Engineer: A tryptophan sits on a loop at this site, offering a binder a broad aromatic face. The target is an N-acetyltransferase domain-containing protein, possibly just one domain of it.

Target sequence: MSTSPIIQTVTAADIPEVLRFVLHARAELFPTLGATGMPADLARFEAVYLQGDGRFLIARDEGQIVAAMGYLPYDMRFPQLNYQGRKTVEVVRLFVAPAFRRFGLAGQLYRALEAMAKADRVEVMYLHTHPFLPGAIEFWVRQGFEVVDVEADPVWRTTHMHRAL

Starting minibinder: SGEFYVYMSEEDFKESAKVHLAELREMYKKGKLNKKNLIKIYDSLKNPAGRLAFEVGLKEFLVENGLTLEEVLKMK

Co-folded model of the target and the binder:
């Protein structure tokens, strides 16, 4: 009778299905990019998220992937941010299928992912988002993130957020 | 409707804008840049991020060709 999605880690056997889910979400956002030119973390999914220091969670409903979220080591690419000496991860690849967005699933995924980060002795969780993504900044504030920088770029207004653990 | 919970990389956004710019250049070269075709592209883009990437590409196209949007919307 339960129809609640089940949050779980990704096994090697799951990887092709997880990639299809995440790449589909990316292509819906930017149709021009299609499936070719796969981002580096996705091209090396097992190495980054299973064997390395990244972690990745999915949610399944009746056997189907309906949500995803992961983290990987933050690469220090934004020079205005300084986390030197602190173990820092970047939250990436959040997608929740539209039919599941009203049930708190993104928050549940984040809390499970945060528990993994704490077990890994992560000190800072970092992410970036944008004000034109409806509800995104508010969601992360509810998870305990704070805005630490907003880039002056008048279009993207890349909004850098973090949370000390 | 529900909140939009999707990861978006800045690299993907910038790359999408570049692809749209190249698309607009090709349409212009072939005489296919007009209101009908711009609306067709815009309507095919289902989310705000994709539409914004198109708008960035279009703005850059207009600047590099010395055109206004109004001028393009009048093209045959």
């Amino acid at each position: 009778m339960s129809t609640s999605p089940i949050i779980q880690t990704v096994t090697a056997a799951d990887i092709p299905e997880v990639l299809r889910f995440v790449l589909h979400a990316r292509a819906e956002l930017f149709p021009t990019l299609g499936a070719t030119g796969m981002p580096a973390d996705l091209a090396r999914f097992e190495a980054v998220y299973l064997q390395g220091d990244g972690r990745f969670l999915i949610a399944r409903d009746e056997g189907q992937i309906v949500a995803a979220m992961g983290y990987l080591p933050y690469d220090m690419r934004f020079p205005q941010l300084n986390y030197q000496g602190r173990k820092t991860v970047e939250v990436v690849r959040l997608f929740v299928a539209p039919a599941f967005r009203r049930f708190g699933l993104a928050g549940q995924l984040y809390r499970a992912l945060e528990a993994m980060a704490k077990a890994d002795r992560v000190e800072v969780m970092y992410l970036h988002t944008h004000p034109f993504l409806p509800g995104a900044i508010e969601f992360w504030v509810r998870q305990g993130f704070e805005v630490v920088d907003v880039e002056a770029d008048p279009v993207w207004r890349t909004t850098h957020m973090h949370r000390a653990l | 409707s529900g909140e939009f919970y999707v990861y978006m990389s800045e690299e993907d956004f910038k790359e999408s804008a570049k692809v749209h710019l190249a698309e607009l250049r090709e349409m212009y070269k072939k005489g296919k840049l007009n209101k009908k075709n711009l609306i067709k592209i815009y309507d095919s883009l289902k989310n705000p991020a994709g539409r914004l990437a198109f708008e960035v590409g279009l703005k850059e196209f207009l600047v590099e060709n010395g055109l206004t949007l109004e001028e393009v919307l009048k093209m045959k």

Analyst: That is target W156, and the site also includes F30, F132 and the charged R26. Every structure and binding effect here is computed, with outcomes drawn from an interface score rather than an experiment. Each trial is compared with the incumbent, the best design so far.

Engineer: The first trial changes the binder's E to Y at position 3 and D to K at position 12. What happens?

Analyst: A large predicted loss, with no reliable pose. Both acids form salt bridges in the incumbent, E3 with target R142 and D12 with target R26. Lysine facing that arginine plausibly turns attraction into repulsion.

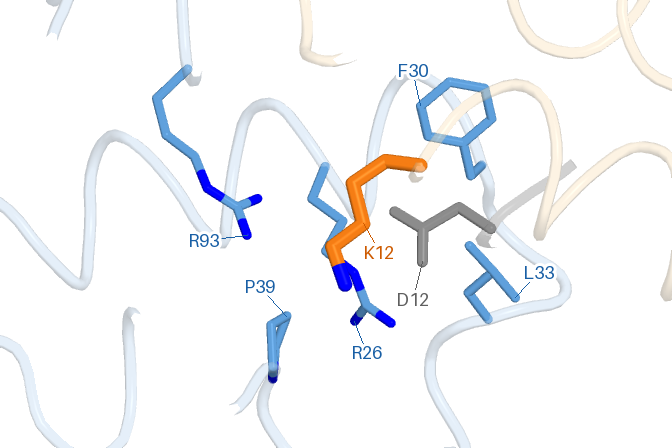
D to K at position 12 near target R26, F30 and R93, with the old side chain gray, the new orange and target residues blue. Dashes in these pictures mark polar contacts in a single prediction; only those that persist from model to model count as bonds in the text.

Engineer: What about F to V at position 4, K to Y at position 14 and S to L at position 16?

Analyst: Predicted binding is sharply reduced, and the pose is uncertain. The original residues touch target L29, W156 and F30 respectively. Leucine cannot keep the serine's hydrogen bond to target T32 and may crowd it, but no edit is isolated.

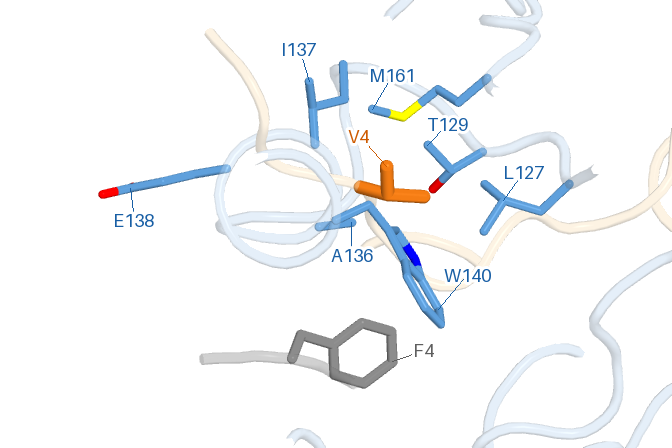
F to V at position 4, laid onto the earlier pose, with target T129, A136 and W140.

Engineer: And E to D at position 3, F to N at position 4 and K to W at position 14?

Analyst: Predicted binding is about unchanged. Binder D3 loses the bridge to target R142, N4 rests on target P134, and W14 meets target W156 as lysine does. That bridge and the phenylalanine seem dispensable.

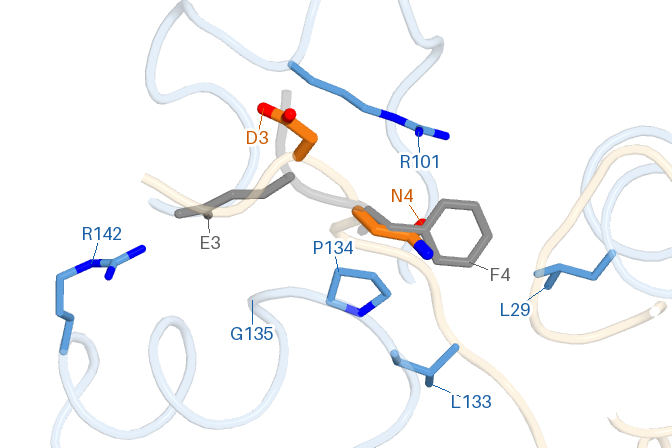
F to N at position 4 and E to D at position 3, with target L29, P134 and R142.

Engineer: Suppose the second helix takes F to A at position 13 and K to L at position 14?

Analyst: The pair is far inferior by the score and cannot be placed confidently. Binder F13 lies against target F30, F132 and W156, so alanine probably leaves a hollow among those rings. The leucine may contribute too.

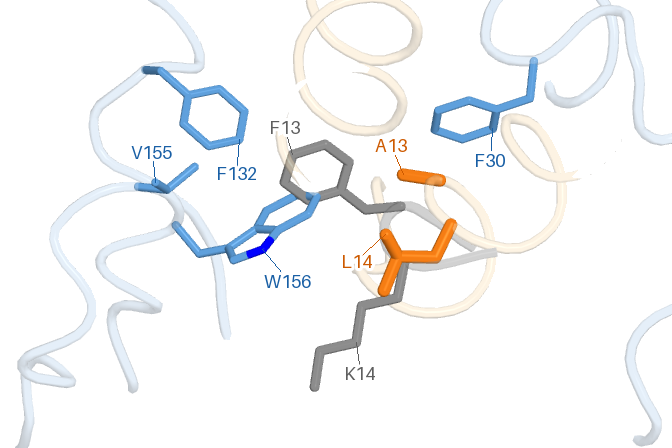
F to A at position 13 and K to L at position 14, with target F30, F132 and W156.

Engineer: How about F to H at position 4, Y to F at position 5 and G to F at position 50?

Analyst: They are predicted to destabilize the complex, and no dependable pose emerges. Binder Y5, lying against target V96 and R101, gives up only a hydroxyl. G50 makes a backbone hydrogen bond with target L29, a close approach that a ring might obstruct.

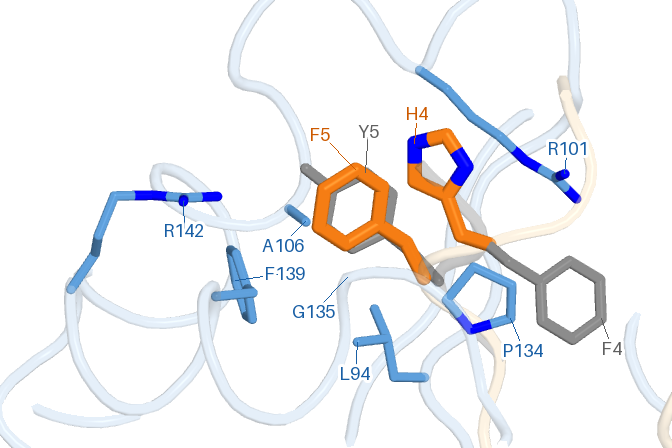
Y to F at position 5 and F to H at position 4, with target R101, P134 and F139.

Engineer: Next is M to N at position 8 with D to Y at position 12.

Analyst: The predicted loss is large, again without a trustworthy pose. Binder M8 nestles in a loop against target L29, F30, H130 and F132, which likely suits a short polar amide poorly. Tyrosine also removes the charge facing target R26.

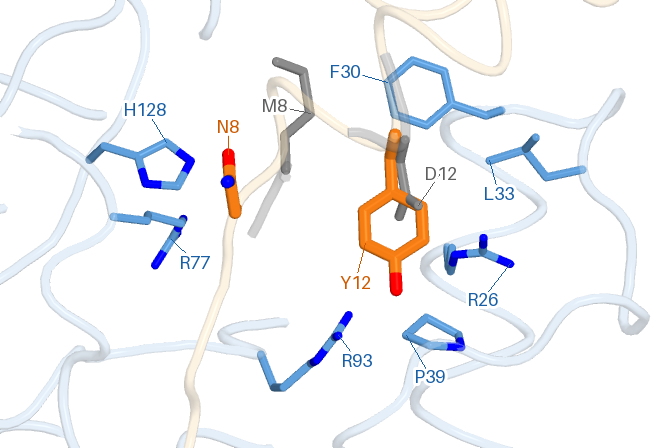
D to Y at position 12 and M to N at position 8, laid onto the earlier pose, with target R26, F30 and H128.

Engineer: What of F to H at position 13 and K to R at position 14?

Analyst: They are level by the score. Binder H13 leaves target F132 but keeps F30 and W156, adding a hydrogen bond to the latter, so a smaller ring appears adequate. Binder R14 finds no lasting partner.

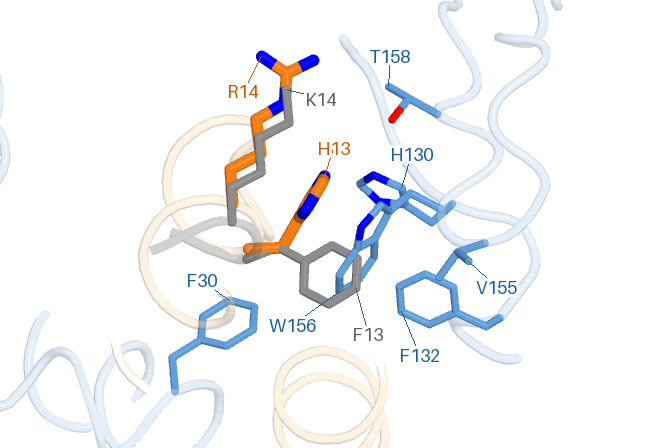
F to H at position 13 and K to R at position 14, with target F30, F132 and W156.

Engineer: In the fourth helix, what about A to L at position 49 and A to D at position 53?

Analyst: Predicted binding is reduced, and the pose is unresolved. Both alanines sit against target F30. Leucine may be too bulky there, and burying aspartate's charge would be costly.

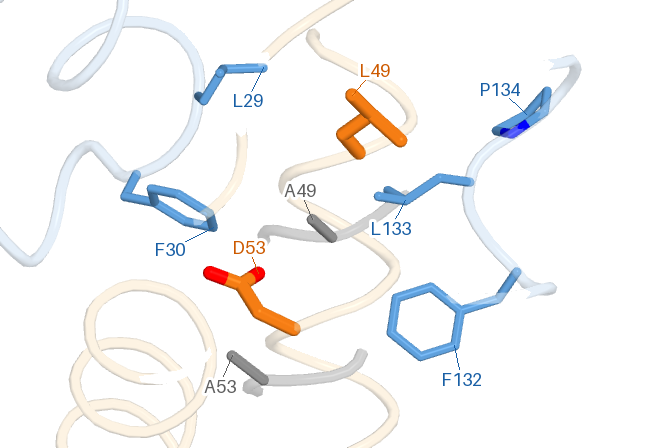
A to L at position 49 and A to D at position 53, with target L29, F30 and L133.

Engineer: Then E to K at position 15 and L to Q at position 52?

Analyst: There is no clear predicted change. Binder Q52 trades packing against target F132 and V155 for a hydrogen bond to the F132 backbone. K15 brings a like charge near target R26, perhaps offset by binder D12's new bridge to target R93.

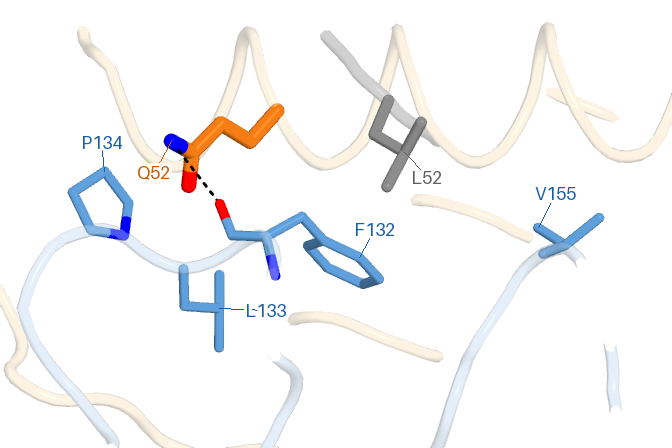
L to Q at position 52, with target F132 and V155.

Engineer: And F to L at position 13 with L to M at position 45?

Analyst: The score again shows a tie. Binder L13 keeps the phenylalanine's partners and adds target H130, while M45 still covers target P31. Position 13 evidently can do without a ring.

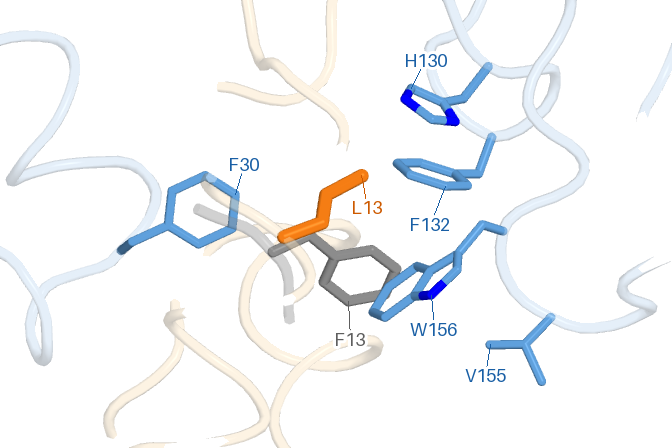
F to L at position 13, with target F30, H130, F132 and W156.

Engineer: What do F to K at position 4 and L to Y at position 52 bring?

Analyst: Predicted binding stays much the same. Binder Y52 adds target W156 and a hydrogen bond to the V155 backbone. However, K4 only grazes target R101 and binder M8 leaves target H130 and F132, so the changes may cancel.

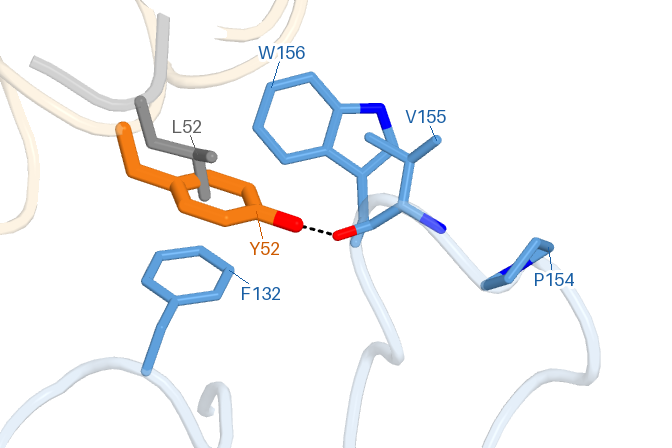
L to Y at position 52, with target F132, V155 and W156.

Engineer: In the loop, how do Y to Q at position 7 and M to F at position 8 fare?

Analyst: They are superior by the score, and both enter the incumbent. Binder F8 lies against target F30, H130, F132 and L133, where a rigid ring plausibly fits better than flexible methionine. Q7 keeps the backbone bond with target L94 and adds a hydrogen bond to the R93 backbone. Either edit could be responsible.

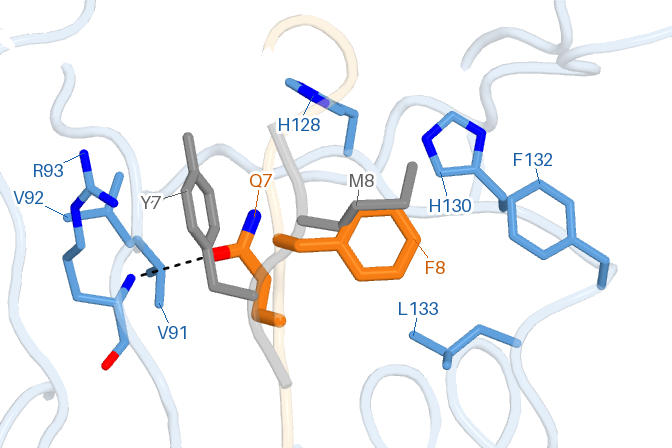
M to F at position 8 and Y to Q at position 7, with target R93, H130, F132 and L133.

Engineer: On that design, what about L to W at position 45 and A to M at position 49?

Analyst: A predicted loss. Binder W45 still reaches only target P31, and M49 exchanges target F30 for L29 and L133. Binder F4 and V6 lose target L133, suggesting that the added bulk displaces other packing.

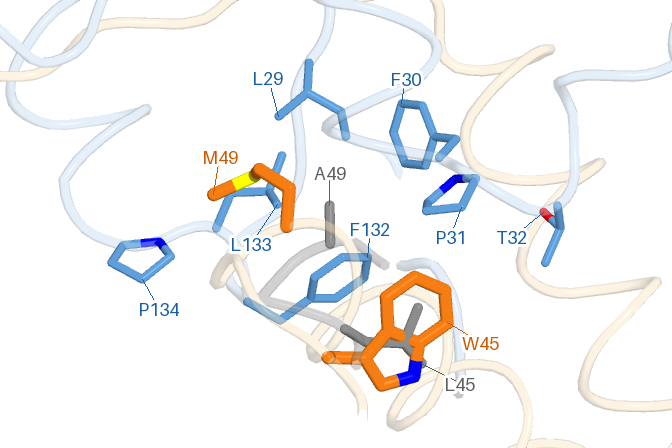
A to M at position 49 and L to W at position 45, with target L29, F30, P31 and L133.

Engineer: Now take F to I at position 13, L to F at position 45 and A to V at position 53.

Analyst: This set is inferior by the score. Binder I13 loses target F132, V53 only brushes target F30, and F45 stays on target P31. Branching close to the backbone may fit poorly at 13 and 53, though neither is tested alone.

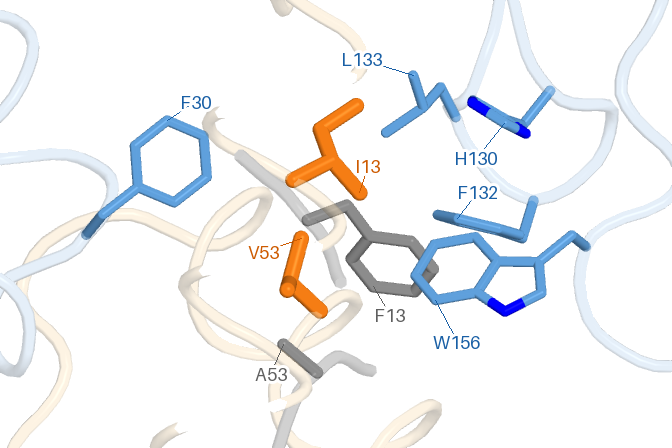
F to I at position 13 and A to V at position 53, with target F30, F132 and W156.

Engineer: What follows from E to Q at position 3, F to D at position 8 and S to N at position 16?

Analyst: They are predicted to destabilize the complex severely, leaving no credible pose. Aspartate puts a charge where binder F8 meets largely nonpolar surface, a likely cause. The other edits may disturb E3's hydrogen bonds to the target backbone around R102 and S16's bond to target T32.

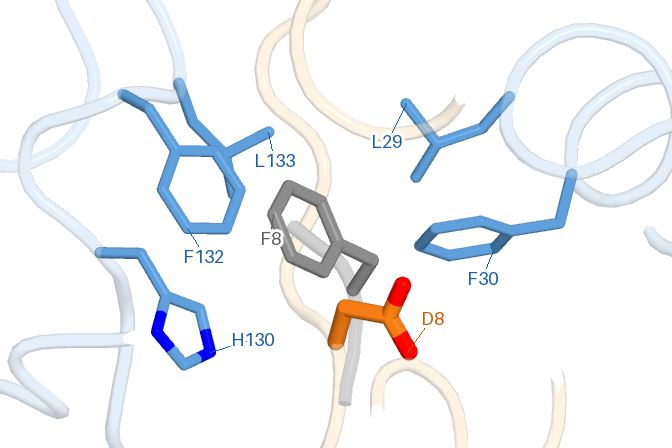
F to D at position 8, with target F30, F132 and L133.

Engineer: And K to R at position 14 with E to L at position 60?

Analyst: A large predicted gain, and both are carried forward. Binder R14 lies against target W156 and hydrogen bonds to T158. L60 covers target V155 and W156, where glutamate has no steady contact. Arginine brings no gain in its earlier pairing with H13, so the leucine or the changed surroundings may matter.

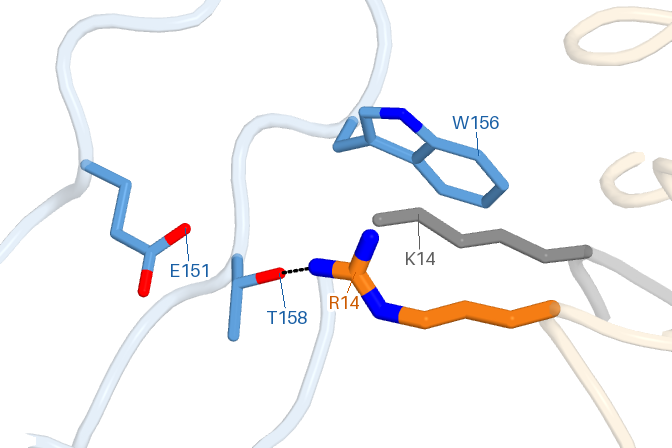
K to R at position 14, with target E151, W156 and T158.

Engineer: What about Q to Y at position 7, E to V at position 10 and S to A at position 16?

Analyst: Predicted binding is improved, and all three join the incumbent. The pose shifts: the restored Y7 meets target V96, R101 and A106, and its backbone pairs with V96 instead of R93 and L94. Binder V10 gives up a salt bridge with target R77 and touches T129. A16 keeps target F30 and L33 without the T32 bond. With so much moving, the contacts single out no cause.

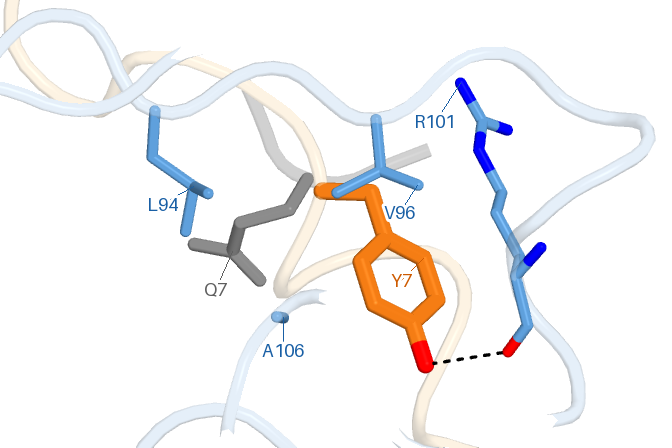
Q to Y at position 7, with the earlier binder laid onto the new pose and target L94, V96, R101 and A106 drawn.

Engineer: Then F to Q at position 8, V to E at position 10 and R to E at position 14?

Analyst: Predicted binding is reduced. Binder Q8 keeps target L29 but loses F30 and L133, plausibly weakening the nonpolar core. E10 still touches target T129, and E14 swaps the hydrogen bond to target T158 for one to H128. Binder E11 also loses its bridge to target R77.

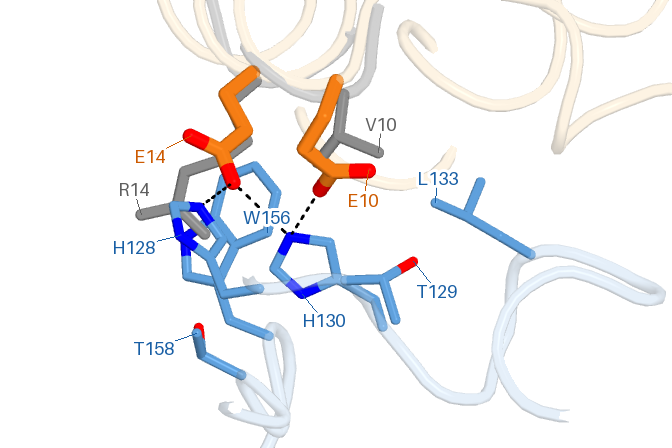
R to E at position 14 and V to E at position 10, with target H128, T129, W156 and T158.

Engineer: Which design is best overall?

Analyst: The incumbent carrying F8, V10, R14, A16 and L60, with Y7 as at the start. It is far superior to the starting design by the score, and its modelled interface is confident.

Final sequence: SGEFYVYFSVEDFREAAKVHLAELREMYKKGKLNKKNLIKIYDSLKNPAGRLAFEVGLKLFLVENGLTLEEVLKMK

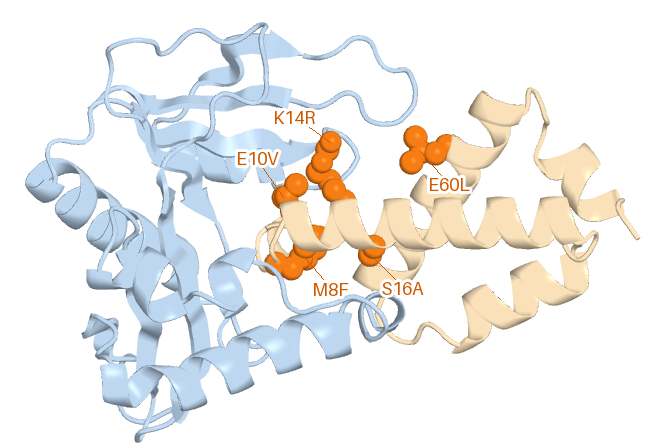
The final complex, with the target pale blue, the binder pale orange and side chains that differ from the start as orange spheres.

Engineer: So what does this target want from a binder?

Analyst: The predictions favor nonpolar cover for target F30, F132, L133 and W156, bordered by matched polar contacts, though grouped edits make each preference an inference. On the binder, that means phenylalanine at 8, a substantial side chain such as phenylalanine or leucine at 13, and leucine at 60. Arginine at 14 suits target W156 and T158, aspartate at 12 pairs with target R26 and R93, and the backbone at 7 and 9 bonds with target V96 and L94.

They also favor small residues at 16, 49, 50 and 53, beside target L29 and F30, while positions 4 and 52 look more tolerant. They argue against polar residues at 8, losing the acid at 12, alanine at 13 and large rings at 45.